# Mutations in a nanobody designed against a Planctomycetota acylphosphatase

The starting design was a 124-residue nanobody that sat with all three CDRs against a largely helical face of an acylphosphatase from Planctomycetota. All structures and mutational effects described here came from computational assessment of the interface, and none was measured experimentally.

Target sequence: MFAVQVRYYGRVQGVGFRATARDTARGFKLGGWVRNEPDGTVLLHAQGPESEVEAFLADLHERMSRFITREERTSVAASDKFSSRFEILR

Starting nanobody: QVQLQESGGGLEQAGDSLRLSCAASGLTVSYRAMGWFRQAPGKEREFVAYIRGGSGETYYTNSVKGRFTISRDNAKNTVYLQMNSLKPEDTAVYYCARGLRGYRLTSLDDVDYWGQGTQVTVSS

Predicted complex (target, then binder):
């Protein structure tokens, strides 16, 4: 199970980022979540087959690139809780 | 500088085969739905086939099932429509389309980018 977290920097809150991530995720066989962070960044967790996760991240970047100034990607352990659904967290 | 460029259209006889190509530049074909629509003279543009982003499941309008096959070559950034057992009713301008989404491309409202179209004419 491939799992990553990505932190997005830039004008990423208040621009529909989380809604776009959730809708985009519907096109891929993956799970995870996305949330706004108090520091103004967006944190995203995606897990599933590597090809699906990579395609999802590429698609989301294309949709949101004008708002993103930097991304930080970290490999993480897969979560039991979000194995097949992509959710917006608070 | 985004472009979808169709090729391979032409004049065919009923029962013949034809392969359409759609080469993309400035956009990627692999993670959104890609598909084909067609417009016959005097008719509305209609869905023909699409291939889902990511895993690549294929979907067809009923009148072409079993005769047409959509496929995708990610390395060449190209989508194909193999058209077998052509009928005069298949006569139309065929448009390549990229969907707004990875999972659905069956209506005009689902389309992000259109190609310019290629004419397919099938005579009896």
């Amino acid at each position: 199970m491939f799992a990553v977290q990505v932190r997005y920097y830039g004008r990423v809150q208040g621009v529909g980022f989380r809604a776009t991530a959730r809708d985009t995720a519907r096109g891929f066989k993956l799970g995870g979540w996305v949330r706004n962070e108090p520091d103004g960044t967006v944190l995203l967790h995606a897990q599933g087959p590597e090809s699906e996760v990579e395609a999802f991240l590429a698609d989301l970047h294309e949709r949101m690139s004008r708002f993103i100034t930097r991304e930080e990607r970290t490999s993480v352990a897969a979560s039991d809780k979000f194995s097949s659904r992509f959710e917006i967290l608070r | 500088q985004v472009q979808l460029q169709e090729s391979g259209g032409g004049l065919e006889q009923a029962g013949d085969s034809l392969r359409l190509s759609c080469a993309a530049s400035g956009l990627t074909v692999s993670y959104r739905a890609m598909g084909w629509f067609r417009q016959a003279p005097g008719k509305e543009r209609e869905f023909v086939a699409y291939i889902r982003g990511g895993s690549g499941e294929t979907y067809y309008t009923n009148s072409v099932k079993g005769r047409f096959t959509i496929s995708r070559d990610n390395a060449k950034n190209t989508v194909y429509l193999q058209m077998n057992s052509l009928k005069p009713e298949d006569t139309a301008v065929y448009y390549c389309a990229r969907g707004l989404r990875g999972y659905r491309l069956t209506s005009l409202d689902d389309v992000d980018y259109w190609g310019q179209g290629t004419q397919v004419t099938v005579s009896s």

Residues are numbered sequentially along each chain, not by an antibody scheme. In CDR1, Y31 lay across a target helix, while R32 and the CDR3 residue R98 paired with acidic side chains on that helix. In CDR2, R52 reached the backbone of target R26 and G27, S55 met target E52, and E57 formed a salt bridge with K29 in a target loop. CDR3 also touched target R63 through L100, D23 through R101, and R26 and G27 through Y103. This design served as the initial running best.

Variant 1. Y31L replaced the CDR1 tyrosine that rested against target F28, A55, A58, D59 and E62 and hydrogen-bonded to E62. The mutation was predicted to impair binding severely. No reliable pose emerged, possibly because leucine, although hydrophobic, has neither a flat ring to lay over the helix nor a donor for the glutamate.

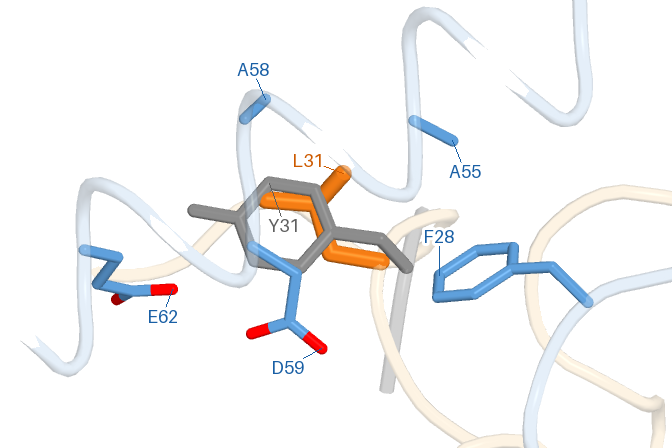
Y31L beside target F28, A55, A58, D59 and E62, with the old side chain in gray, the new one in orange and target residues in blue. The close-ups each come from a single predicted structure, whose polar contacts are dashed; the description keeps to bonds found in a majority of the models.

Variant 2. R32N in CDR1 was combined with Y103S in CDR3. The arginine had formed salt bridges with target D59 and E62 while lying against the like-charged R63; the tyrosine had covered target R26 and G27 and hydrogen-bonded to R26. The variant scored far below the running best. Its placement was uncertain, and either the lost charge or the lost ring could have been responsible.

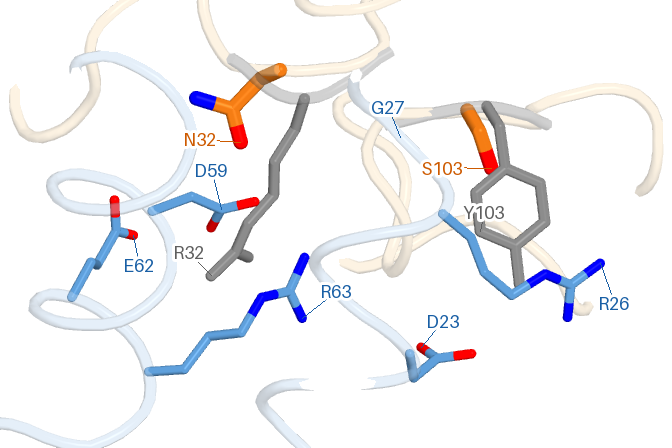
R32N and Y103S, overlaid on the earlier pose, with target D23, R26, G27, D59, E62 and R63.

Variant 3. G53I added a branched side chain to a CDR2 glycine that only grazed target G27, and Y103D put an acid in place of the ring on target R26 and G27. The modelled interaction became much weaker. With no dependable pose, crowding in CDR2 could not be distinguished from lost packing in CDR3.

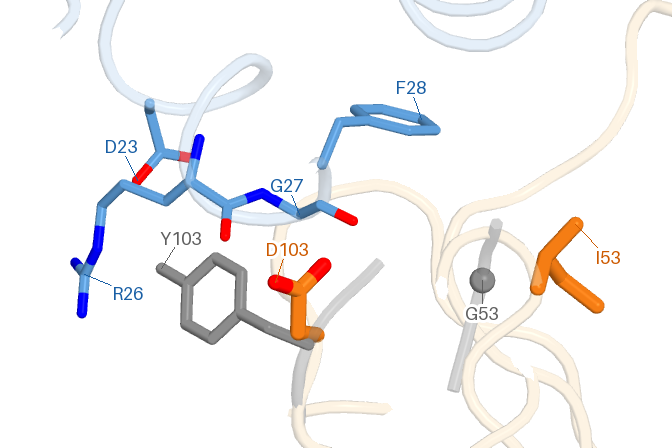
G53I and Y103D, overlaid on the earlier pose, with target D23, R26, G27 and F28.

Variant 4. L100G removed the side chain of a CDR3 residue whose backbone hydrogen-bonded to target R63. Predicted binding was greatly impaired, and the nanobody had no well-defined position. Glycine can make the same backbone bond, so the contacts did not explain the result; the leucine may have helped hold the loop in shape.

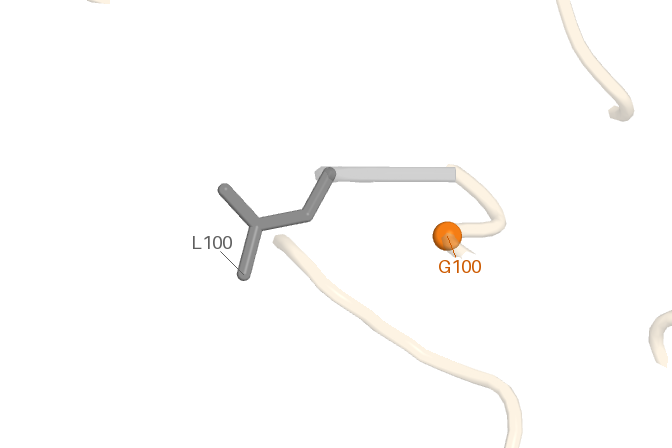
L100G, with no target residue near enough to be drawn.

Variant 5. Y31V shortened the residue spanning target F28 and the helix from A55 to E62, while G102T enlarged a CDR3 glycine that brushed target G27. Together they scored far below the running best and gave no trustworthy pose. Loss of the ring would fit the Y31L result, although the threonine may also have contributed.

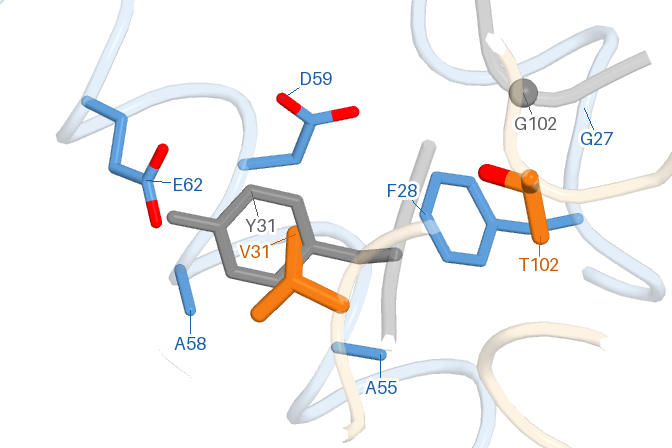
Y31V and G102T with target G27, F28, A55, A58, D59 and E62.

Variant 6. Y31L was paired with R98I in CDR3. Both original residues had engaged target E62, the tyrosine by a hydrogen bond and the arginine by a salt bridge. The modelled interaction weakened sharply, leaving no clear binding mode. Since Y31L alone had done likewise, the separate cost of R98I remained unknown.

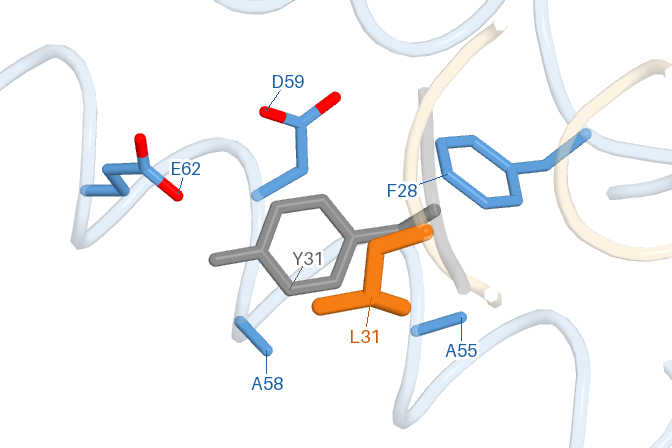
Y31L, overlaid on the earlier pose, with target F28, A55, A58, D59 and E62.

Variant 7. R52W replaced the CDR2 arginine that hydrogen-bonded to the backbone of target R26 and G27, and R101E reversed the CDR3 charge paired with target D23. The pair was predicted to impair binding greatly. The complex could not be placed reliably; tryptophan's bulk and repulsion between the two acids were both plausible causes.

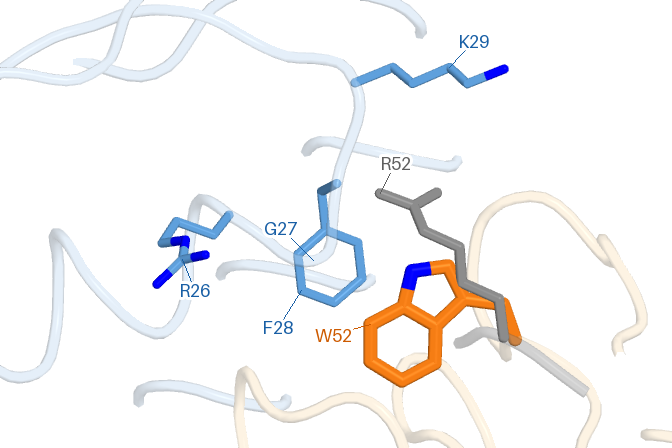
R52W, overlaid on the earlier pose, with target R26, G27, F28 and K29.

Variant 8. Y31N and R32S put small polar residues at the neighbouring CDR1 positions that covered the target helix from A55 to R63. This variant scored far below the running best. No convincing pose was found, perhaps because ring packing and salt bridges were withdrawn from the same helix at once.

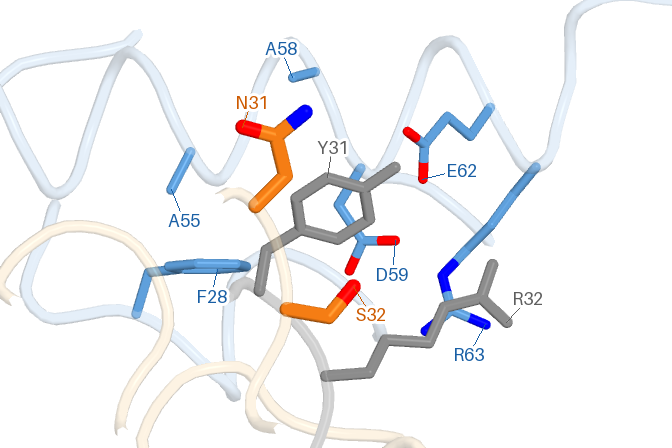
Y31N and R32S with target F28, A55, A58, D59, E62 and R63.

Variant 9. R32P changed only the arginine that bridged target D59 and E62. The modelled interaction became far weaker, and its geometry was uncertain. Proline both removes the charge and constrains the backbone, so either effect might have unsettled CDR1.

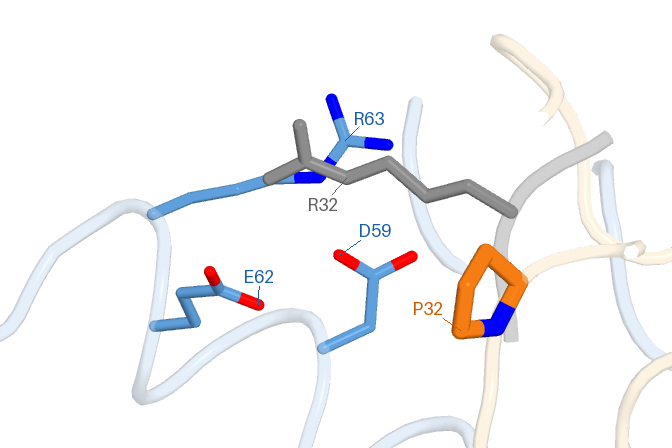
R32P with target D59, E62 and R63.

Variant 10. S55T added a methyl group to the CDR2 serine whose backbone hydrogen-bonded to target E52, and L108A trimmed a CDR3 residue with no persistent target contact. The variant scored about level with the running best and was not carried forward. T55 kept the backbone bond and gained packing and another hydrogen bond with target E52, while A108 stayed out of steady contact. The additions apparently mattered little, unless L108A offset them.

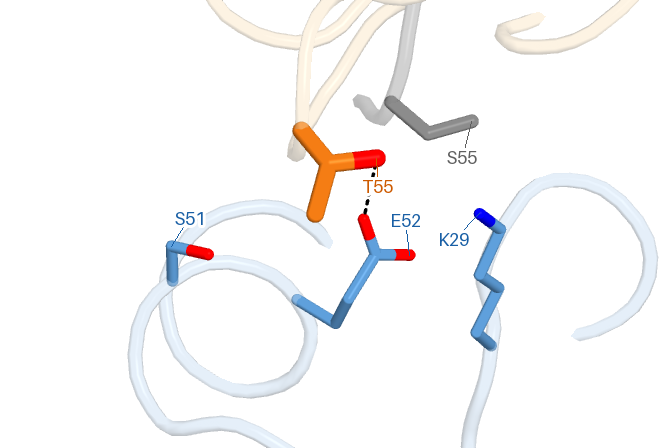
S55T with target K29, S51 and E52.

Variant 11. Y31H exchanged the ring on target F28 and the A55 to E62 stretch for a smaller one, and S55D placed an acid at the position bonded to target E52. The combination was predicted to improve binding and became the running best. H31 kept the hydrogen bond to target E62 and still lay on A55, A58 and D59, but no longer packed against F28 or E62. D55 retained its backbone bond and formed a salt bridge with target K29, against which binder R52 now also rested. The new charge pair plausibly outweighed repulsion from target E52, although this variant alone could not separate the mutations.

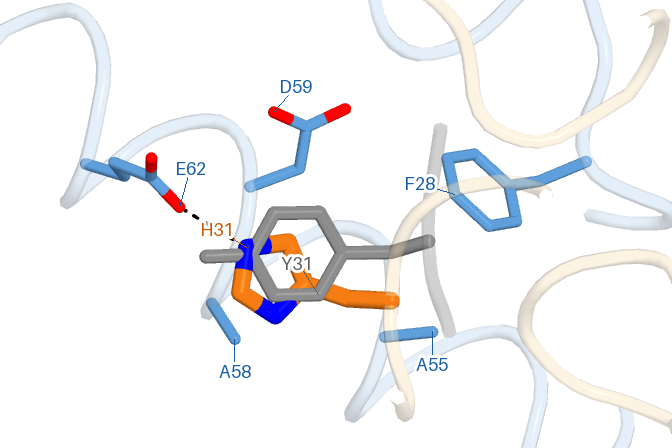
Y31H with target F28, A55, A58, D59 and E62.

Variant 12. D55Y substituted a large neutral ring for the aspartate that paired with target K29 and bonded through its backbone to E52. It scored far below the new running best, with no credible pose. Neutral serine and threonine had both been accommodated here, so bulk was probably a problem beyond the lost charge.

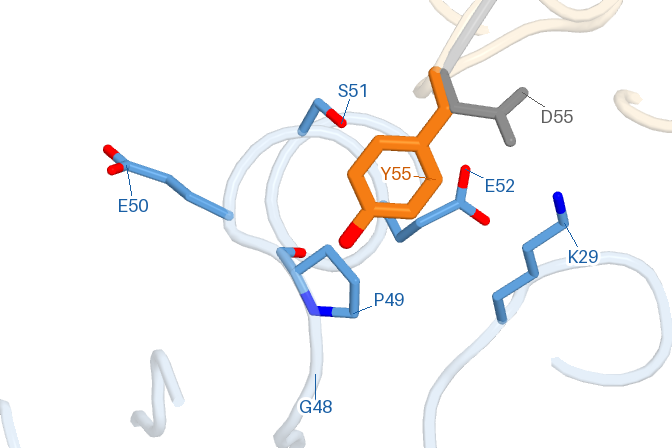
D55Y, overlaid on the earlier pose, with target K29, G48, P49, E50, S51 and E52.

Variant 13. H31N removed the ring that lay on target A55, A58 and D59 and bonded to E62. It came with Y103E, at a tyrosine that now rested only on target G27. A large impairment of binding was predicted, and no pose could be assigned with confidence. Asparagine may have covered too little of the helix, or the glutamate's charge may have been unwelcome.

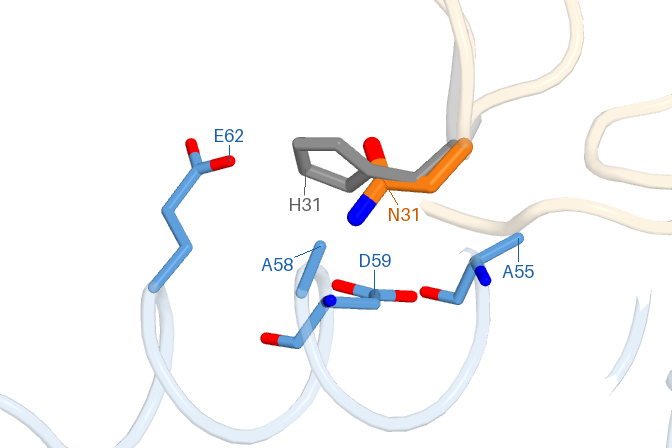
H31N, overlaid on the earlier pose, with target A55, A58, D59 and E62.

Variant 14. H31Y returned tyrosine to the position where histidine touched target A55, A58 and D59 and hydrogen-bonded to E62. The modelled interaction grew stronger, making this the running best. Tyrosine kept those contacts and also packed against E62, suggesting that its longer reach suited the helix. Because the design now differed from the start only by S55D, the earlier gain could be attributed to that aspartate.

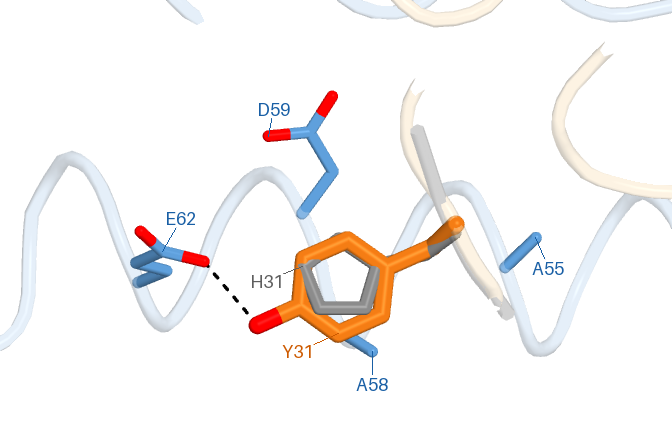
H31Y with target A55, A58, D59 and E62.

Variant 15. G53L and D55L introduced leucines into CDR2, where the glycine had lightly touched target F28 and E52 and the aspartate had paired with K29. The variant scored far below the running best and lacked a settled pose. Leucine could not maintain the salt bridge, and added bulk at either position may have crowded the loop.

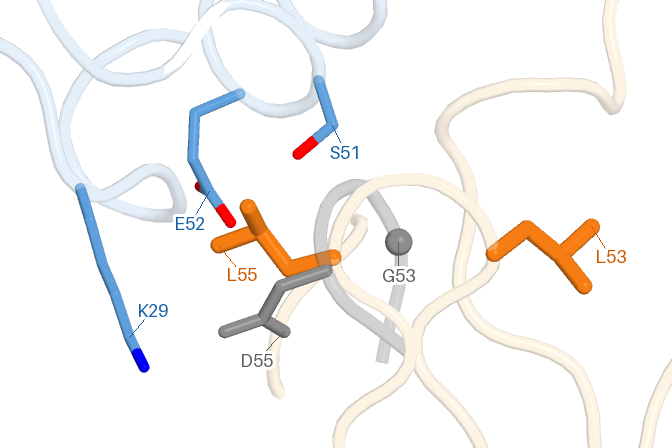
G53L and D55L, overlaid on the earlier pose, with target K29, S51 and E52.

Variant 16. Y103Q replaced the CDR3 ring lying on target G27 with a flexible, neutral amide. It was predicted to improve binding greatly and was carried forward as the running best. Q103 packed against both target G27 and F28; elsewhere, binder R32 settled against target D59 and binder D55 against target E52. The slimmer side chain may have let the whole nanobody sit closer. Serine, aspartate and glutamate at this position had each come with another mutation, so whether they were too short or unsuitably charged remained open.

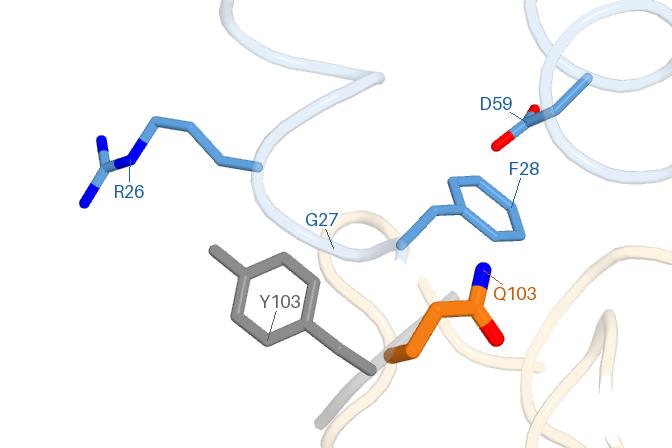
Y103Q with target R26, G27, F28 and D59.

Variant 17. R32F put an aromatic ring in place of the arginine that lay against target D59 and formed salt bridges with D59 and E62, close to R63. The modelled interaction weakened greatly, and no reliable arrangement was obtained. Hydrophobic bulk apparently could not substitute for positive charge on this acidic patch.

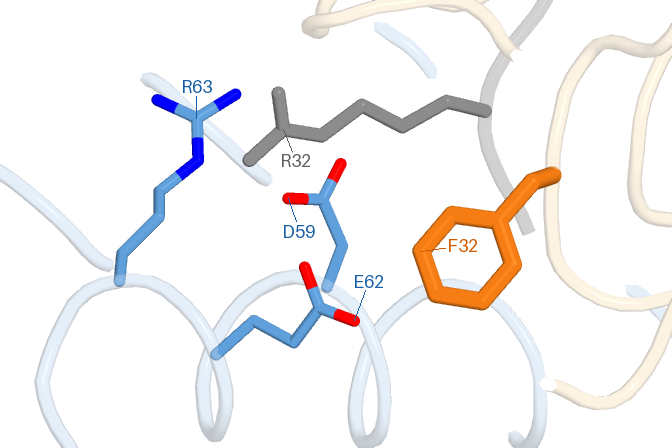
R32F with target D59, E62 and R63.

Variant 18. R32S exchanged the same arginine, the partner of target D59 and E62, for a small polar residue. It scored far below the running best. S32 made only glancing contact with target D59 and R63, and binder Y31 lost its packing with target A55 and its hydrogen bond to E62. Binder T28 bonded to E62 instead, while binder R98 came near the like-charged target R63. These shifts suggested that the arginine both paired with the acids and kept CDR1 in register.

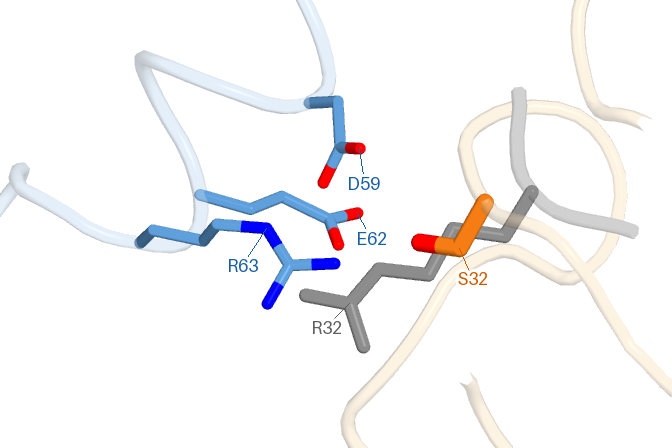
R32S with target D59, E62 and R63.

The best design overall was variant 16, which carried S55D and Y103Q. It scored far above the starting design, and its interface was predicted with confidence.

Final nanobody: QVQLQESGGGLEQAGDSLRLSCAASGLTVSYRAMGWFRQAPGKEREFVAYIRGGDGETYYTNSVKGRFTISRDNAKNTVYLQMNSLKPEDTAVYYCARGLRGQRLTSLDDVDYWGQGTQVTVSS

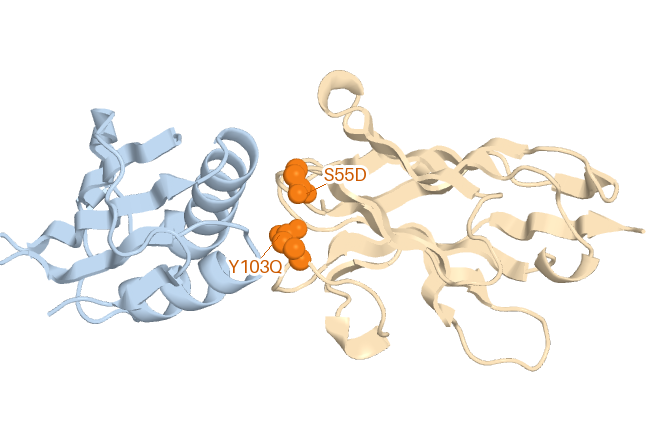
The final complex, with the target in pale blue, the nanobody in pale orange and the side chains changed by S55D and Y103Q as orange spheres.

Against this target, the predictions favoured a binder anchored on the helix from A55 to R63. Binder position 31 called for a ring able to hydrogen-bond to target E62, with tyrosine preferred to histidine. Position 32 called for arginine, which paired with target D59 and E62 and was joined at E62 by binder R98. At the target loop, the preferred arrangement was a short acid at binder position 55 sharing target K29 with binder E57, while binder R52 linked the backbone of target G27 to target E52. At position 103, glutamine was favoured over tyrosine for covering target G27 and F28, and the initial contacts with target D23 and R26 appeared dispensable.

The clearest changes to avoid were leucine at binder position 31, loss of the arginine at 32, a bulky ring at 55 and glycine at 100. Enlarging binder G53 or G102, or replacing R52, R98 or R101, was disfavoured only in combination with other mutations, so the predictions argued less firmly against those changes.